Nanobody design against a bacterial COQ10 START domain protein

A phenylalanine on a loop marked the site, set among nonpolar side chains from neighboring strands and a helix, with a few charged residues nearby. The target was a bacterial coenzyme Q-binding protein COQ10 START domain-containing protein, possibly a single domain of it, and the binder was a nanobody of 113 residues.

Target sequence: MSKVSISKTIDIPAKHFYAVVCDFEKYPEFISEITSAKTVSKKKEQVSFTLNLMKTFHYTLQFRTLENREVSWEMVESNLFKKNSGCWTLEPQNGKTKVTYTLDVEFGFFAPSMIVNAMVKKDMPRVVDRFETRSQALSKVK

Starting nanobody: QVQLVESGGGLVQPGRSLRLSCAASGYTSILLFTAWYRQAPGKQRELVASIFMFDVTAYADSVKGRFTISRDNGKNTVYLQMNSLKPEDTAVYYCNVGVDNYWGQGTQVTVSS

Predicted complex (target, then binder):
């Protein structure tokens, strides 16, 4: 299984996008598939998510951050994923941000790696767009 | 309780078509990842076609261009359209819901003159 990445330059300062990504408990407000996000260890930055994809799944991620530059994670436990790690990398560019989103995902059920990679590649732009839209909405409120 | 019901098999002449259905009752994850397998007598079960969320599909080389996997979200059903059938397509066809590894009982497809 290889990592899959996409990049996009968005018209949002890195600080603002970073704040949205790190507000984990607010994810259900703009990611409809996530029905719950609860911090289970604030000291270790562990967050448990409930995911509804026609069935309810759970996963807990351990996050690491570099302020305004990077948010990465590794999986602690899940009933859907065998492996789930990833990274947001934020590069400021004259008031805009080049965002790189990287995923390394394996499911606990058998699926050929080629179809899993194709599904991930199809989904990743949609994820980036959701975080971009959320960041824009919060910037307009001031 | 989850039930997977395969249907649409039968005896057909070479060059004809069949459409298999896999319907789940009381269960919606059939739409997340579903695959069709087939097993001919004395042979190992082989993957024929799969459909994943966002309509991502994959096919065995032996069926590419002849078989099409699809789904109807409203009916919680996955289909396998089998065109230009050949005698080597003769097998029991099984539906598998990969998330929970549920299998149907299979439906027989026989292609002969």
């Amino acid at each position: 299984m290889s990592k899959v990445s996409i990049s996009k330059t968005i018209d949002i300062p890195a600080k603002h996008f970073y704040a949205v990504v790190c507000d984990f408990e607010k994810y259900p407000e703009f990611i409809s598939e996530i029905t719950s996000a609860k911090t289970v260890s604030k000291k270790k930055e562990q967050v448990s998510f409930t995911l509804n994809l026609m069935k309810t799944f759970h996963y807990t991620l351990q996050f690491r951050t570099l302020e305004n530059r990077e948010v990465s994670w590794e999986m602690v436990e899940s009933n859907l994923f065998k492996k789930n790690s990833g990274c947001w990398t934020l590069e400021p560019q004259n008031g805009k941000t080049k965002v790189t989103y990287t995923l390394d995902v394996e499911f606990g059920f058998f699926a050929p790696s080629m179809i899993v990679n194709a599904m991930v590649k199809k989904d990743m732009p949609r994820v980036v767009d959701r975080f971009e839209t959320r960041s824009q909405a919060l910037s307009k409120v001031k | 309780q989850v039930q997977l019901v395969e249907s649409g098999g039968g005896l057909v002449q070479p060059g004809r078509s069949l459409r298999l259905s896999c319907a789940a009752s009381g269960y919606t994850s059939i739409l997340l990842f579903t695959a069709w397998y087939r097993q001919a007598p004395g042979k190992q079960r082989e993957l024929v076609a799969s459909i994943f969320m966002f309509d991502v599909t994959a096919y065995a080389d032996s069926v590419k261009g002849r078989f099409t996997i699809s789904r109807d979200n409203g009916k919680n059903t996955v289909y396998l359209q089998m065109n230009s059938l050949k005698p080597e397509d003769t097998a029991v066809y099984y539906c598998n819901v990969g998330v929970d590894n549920y299998w149907g009982q299979g439906t027989q497809v026989t292609v002969s003159s």

Every structure and every shift in binding described here was computed, and none was measured at the bench. Numbering runs sequentially along each chain and follows no antibody scheme. A script chose the changes, applying each trial to the best design so far, called the incumbent.

The loop phenylalanine was target Phe109, which in the starting model met binder Phe33 of CDR1, Phe52 of CDR2 and Val99 of CDR3. Binder Phe52, Met53, Phe54 and Val56 gathered around Met119 on the target helix. Binder Thr28 hydrogen-bonded to the backbone of target Met54, and binder Asp100 formed a salt bridge with target Lys55.

Trial 1 changed binder Ile30 to Asp and Gly98 to Met, and computed binding went up sharply. Gly98 had only grazed target Phe109, whereas methionine laid a flexible, nonpolar side chain against the ring. Position 30 went from no stable contact to a faint one with target Met54. Nearby, binder Tyr27 gained target Met54 and Lys55, while binder Leu31, Leu32 and Phe33 lost some packing. Covering Phe109 seemed the likelier source of the gain, but neither change was tested alone. Both were carried forward.

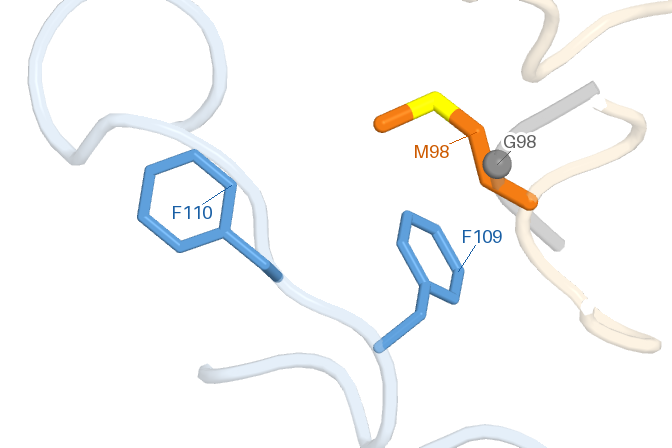
Binder Gly98 to Met beside target Phe109 and Phe110, with the old side chain in gray, the new one in orange and target residues in blue. The close-ups each come from a single predicted structure, whose polar contacts are dashed; the discussion ignores those that don't recur across predictions.

Trial 2, Val99 to Tyr, underperformed badly in silico. Valine had rested against target Met54, Phe57 and Phe109, and with tyrosine the nanobody could not be placed reliably. The larger ring may not have fitted among the binder residues then around it. The incumbent stayed.

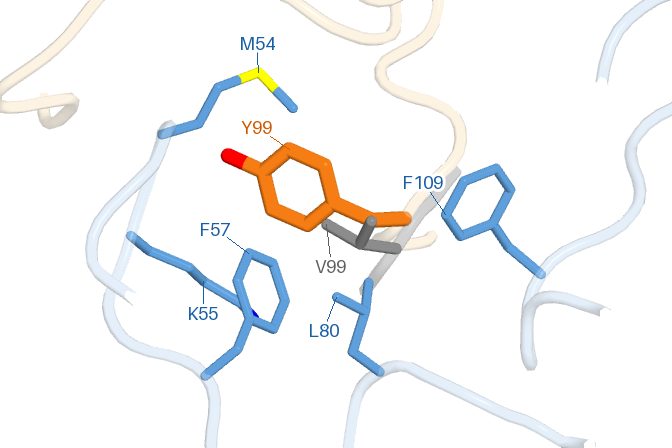
Binder Val99 to Tyr, with target Met54, Phe57, Leu80 and Phe109.

In trial 3, Asp30 to Trp with Met98 to Phe was computed to be highly unfavorable and was dropped. Asp30 had lain at the fringe by target Met54, and Met98 against target Phe109. No dependable complex emerged for the variant. Two rigid rings may have been hard to accommodate, though either could have been responsible.

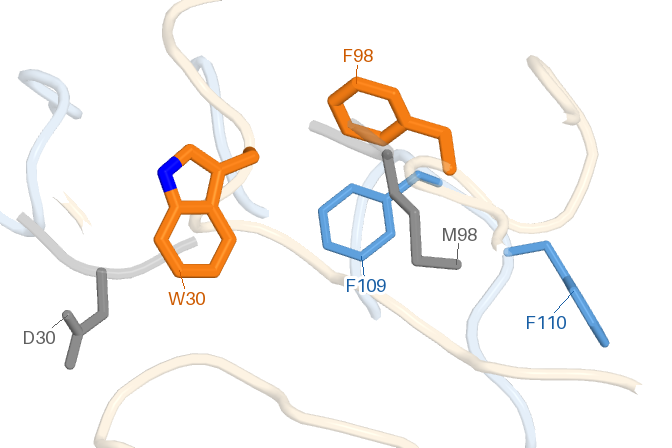
Binder Met98 to Phe and Asp30 to Trp, with target Phe109 and Phe110.

Trial 4 changed Tyr27 to Phe and Leu32 to Tyr, and predicted affinity was much lower. Without its hydroxyl, residue 27 no longer held target Met54 and Lys55. Tyr32 kept the leucine's contact with target Met54 but lost target Leu53. Binder Thr28 also lost its hydrogen bonds to the backbone of that target loop, suggesting that CDR1 had shifted. Neither change was kept.

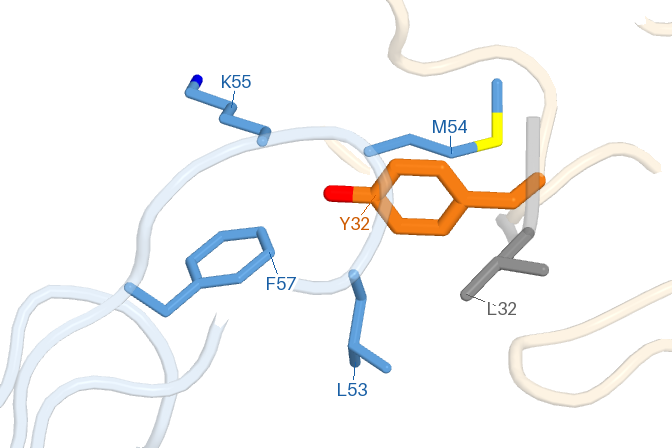
Binder Leu32 to Tyr, with target Leu53, Met54, Lys55 and Phe57.

Trial 5 combined Met53 to Phe with Val99 to Tyr, and it outperformed the incumbent in silico. Binder Phe53 touched target Leu53 and Met119, as the methionine had. Tyr99 gave up target Met54, kept Phe57 and Phe109, and hydrogen-bonded to the backbone of target Asn79. New packing joined binder Leu32 to target Phe57, binder Phe33 to target Leu80, and the framework's Leu47 to target Pro112, while binder Tyr27 let go of the target's Met54 and Lys55.

The same tyrosine had been unfavorable alone in trial 2, so the residue at 53 mattered, perhaps because a ring there seated the nanobody differently. Phe53 was not tried by itself. The pair became part of the incumbent.

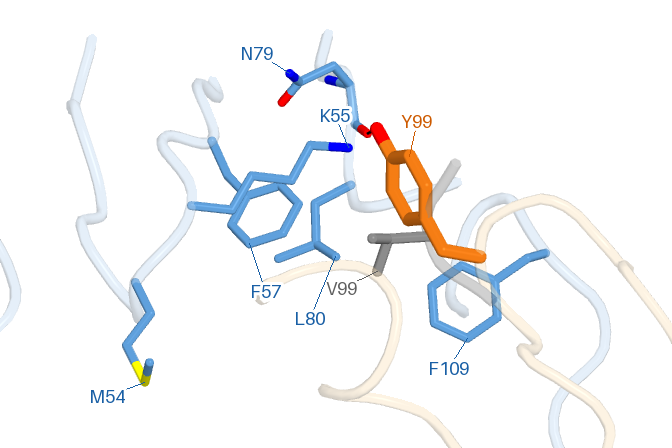
Binder Val99 to Tyr, with target Phe57, Asn79, Leu80 and Phe109.

Trial 6, Phe54 to Leu with Ala58 to Gly, was predicted to be very harmful. Binder Phe54 had lain against target Glu33, Leu53 and Arg126. Leucine kept the backbone hydrogen bond to target Lys122, but packed only with the charged helix residues Lys122, Asp123 and Arg126. Ala58 had touched target Met114 and Ile115, whereas glycine scarcely reached Ile115. Both changes gave up nonpolar contact, which may explain the result, and both were discarded.

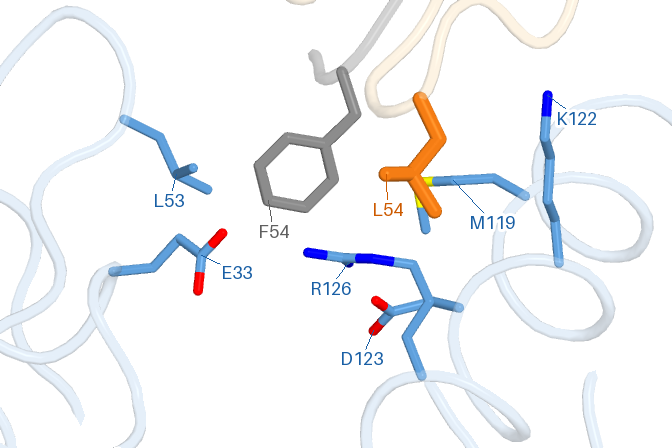
Binder Phe54 to Leu, with target Glu33, Leu53, Lys122, Asp123 and Arg126.

With Ser50 to Trp and Val56 to Thr in trial 7, computed binding went down steeply. Ser50 had sat against target Ile115, and Val56 against target Ala118, Met119 and Lys122. The variant had no trustworthy binding position from which to read contacts. Tryptophan could have crowded the helix, and threonine put a hydroxyl where a methyl had been. The incumbent was unchanged.

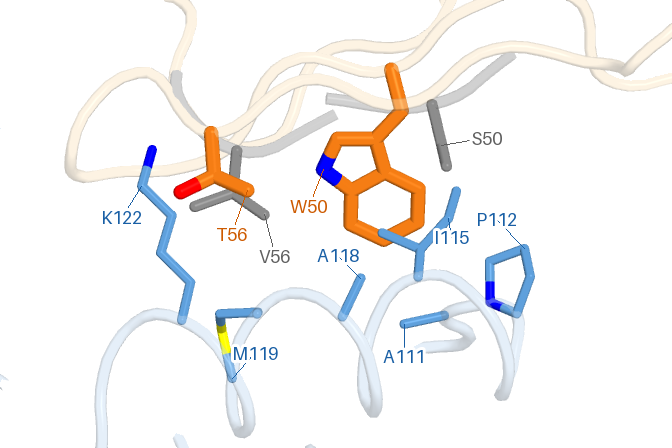
Binder Val56 to Thr and Ser50 to Trp, with target Ile115, Ala118, Met119 and Lys122.

Trial 8 changed only Phe54 to Tyr and gave far lower predicted affinity. Tyrosine made hydrogen bonds to target Asp123 and Arg126 but left target Glu33 and Leu53. Packing on target Phe57, Leu80 and Val116 was lost by binder Leu32, Phe33 and Phe52, respectively. The salt bridge from binder Asp100 to target Lys55 returned, as it had in trial 6. Polar contacts must compete with water, and these apparently did not repay the lost packing. Phe54 stayed.

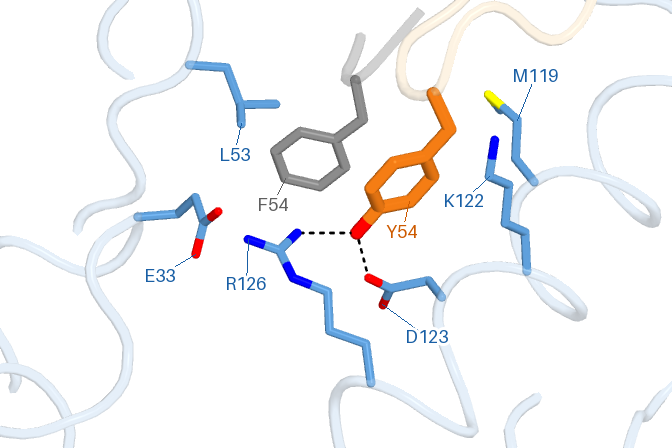
Binder Phe54 to Tyr, with target Glu33, Leu53, Lys122, Asp123 and Arg126.

In trial 9, Phe33 to Tyr with Tyr59 to His underperformed by a wide margin in silico. Binder Phe33 had been among target Phe57, Leu80 and Phe109, while Tyr59 only brushed target Met114. The new complex was too uncertain to interpret. A hydroxyl in that nonpolar cluster was a plausible cost, although the histidine could not be excluded. Both changes were set aside.

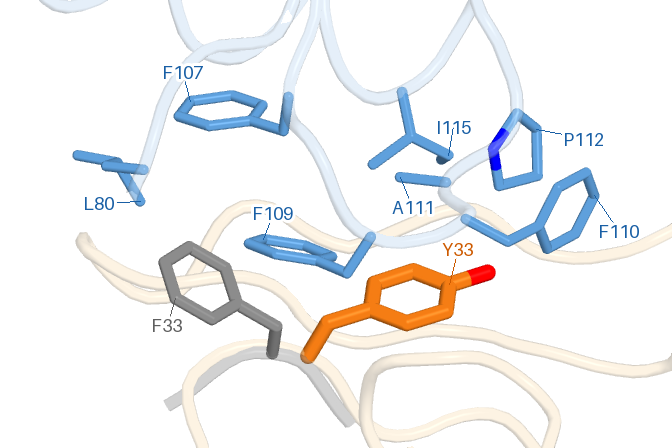
Binder Phe33 to Tyr, with target Leu80, Phe107 and Phe109.

Trial 10 returned Met98 to Gly and Tyr99 to Val, which was computed to be strongly unfavorable. By then Met98 covered target Phe109, Ala111 and Pro112, and Tyr99 reached target Phe57, Phe109 and the Asn79 backbone. With the smaller residues, no reliable arrangement was found. This fitted a need for CDR3 bulk around Phe109, and the incumbent kept both larger residues.

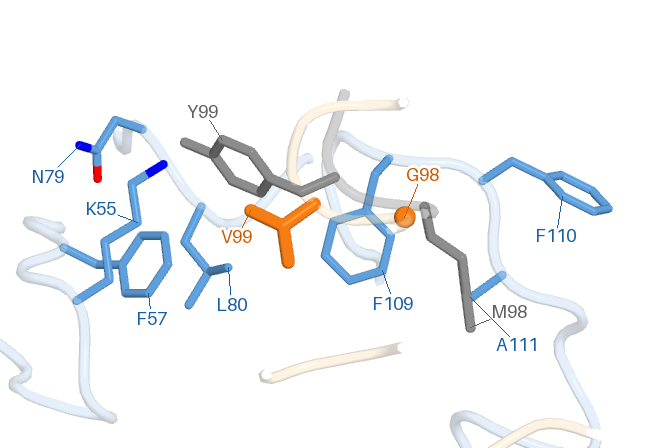
Binder Tyr99 to Val and Met98 to Gly, with target Phe57, Asn79, Phe109 and Ala111.

Trial 11 changed Phe54 to Met, and computed binding went down. The backbone hydrogen bond to target Lys122 and the contact with Arg126 survived, but those with target Glu33 and Leu53 did not. The penalty was smaller than for tyrosine. Every replacement tried here lost those same contacts, suggesting that a plain aromatic ring suited the spot best. Phe54 was retained.

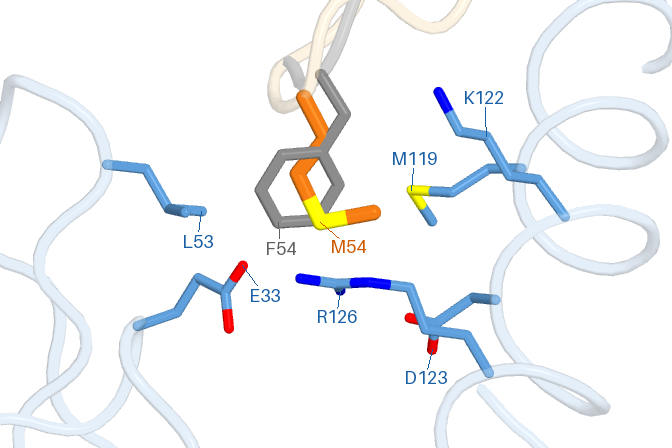
Binder Phe54 to Met, with target Glu33, Leu53, Lys122 and Arg126.

Trial 12, Phe33 to Leu, was predicted to be helpful and became the incumbent. Leucine kept target Phe109 but gave up Phe57 and Leu80. Binder Leu32 also lost packing, and Tyr99 lost its hydrogen bond to target Asn79. In exchange, binder Phe52 reached target Phe109 and binder Phe53 reached target Phe107. The smaller side chain probably let the CDR2 rings settle closer to the target's aromatic cluster.

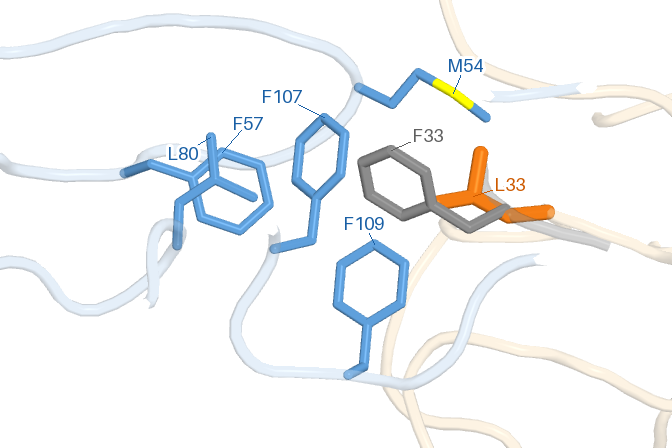
Binder Phe33 to Leu, with target Phe57, Leu80, Phe107 and Phe109.

After Phe52 to Leu in trial 13, predicted affinity was much lower. The ring had spanned target Phe107, Phe109, Ala111, Ile115, Val116 and Met119. Leucine reached only Ile115 and Met119, and binder Met98 lost target Pro112. Nonpolar character alone seemed insufficient where a broad ring had linked strand, loop and helix. The change was rejected.

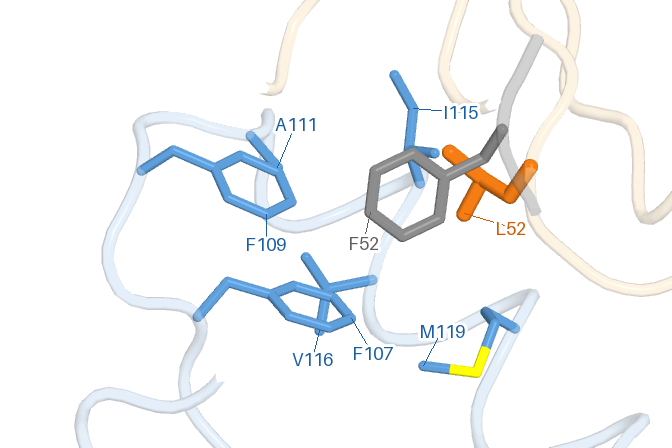
Binder Phe52 to Leu, with target Phe107, Phe109, Ile115, Val116 and Met119.

Trial 14 paired Leu33 to Phe with Ser50 to Asp and was computed to be very unfavorable. Leu33 had touched target Phe109 and Ser50 target Ile115, but the variant found no convincing position. The first change undid the gain of trial 12, and the second probably added the cost of a charge beside isoleucine. Neither was adopted.

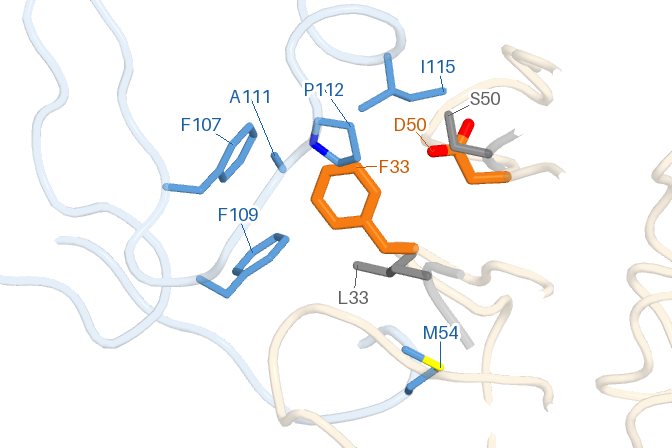
Binder Leu33 to Phe and Ser50 to Asp, with target Phe107, Phe109 and Ile115.

Trial 15, Ser50 to Lys with Tyr59 to Leu, underperformed heavily in silico. The old residues had met target Ile115 and, faintly, Met114, while the new ones could not be located with confidence. Tryptophan, aspartate and lysine at 50 had all accompanied large losses, consistent with a tight, uncharged spot, though each came with a second change. The incumbent stood.

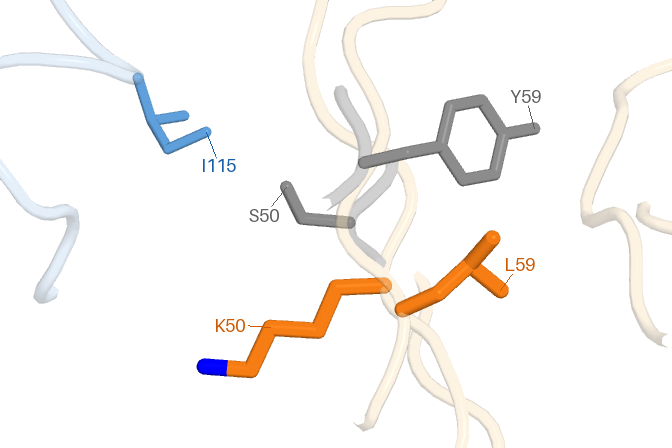
Binder Ser50 to Lys and Tyr59 to Leu, with target Ile115.

The best design overall came from trial 12, with predicted affinity far higher than at the start. It carried Ile30 to Asp, Phe33 to Leu, Met53 to Phe, Gly98 to Met and Val99 to Tyr, and its interface was modelled with confidence.

Final nanobody: QVQLVESGGGLVQPGRSLRLSCAASGYTSDLLLTAWYRQAPGKQRELVASIFFFDVTAYADSVKGRFTISRDNGKNTVYLQMNSLKPEDTAVYYCNVMYDNYWGQGTQVTVSS

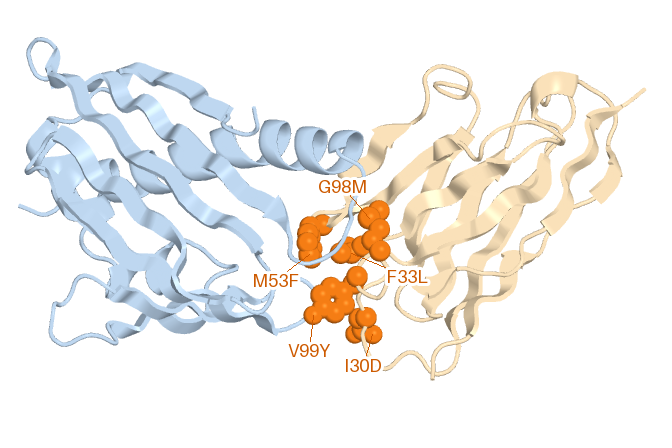
The whole final complex, with the target in pale blue, the binder in pale orange and the side chains that differ from the start as orange spheres.

For this target, the predictions favored a broad nonpolar face built on CDR2 phenylalanines. Binder Phe52 bridged the target's Phe109 loop and its helix, binder Phe53 met target Leu53, Phe57, Phe107 and Phe109, and binder Phe54 met target Glu33, Leu53 and Met119. Around target Phe109, they favored a flexible methionine at binder position 98, leucine over phenylalanine at 33, and tyrosine at 99 when Phe53 accompanied it. Along the helix, the favored designs kept the binder's small, uncharged Ser50, Val56 and Ala58, with Leu47 against target Pro112 and Met114. The predictions argued against replacing the rings at 52 or 54 and against trading nonpolar packing for hydrogen bonds at the charged edge. Less certainly, because those changes came in pairs, they also disfavored bulk or charge at 50, a hydroxyl at 33 or 56, and either glycine or a rigid ring at 98.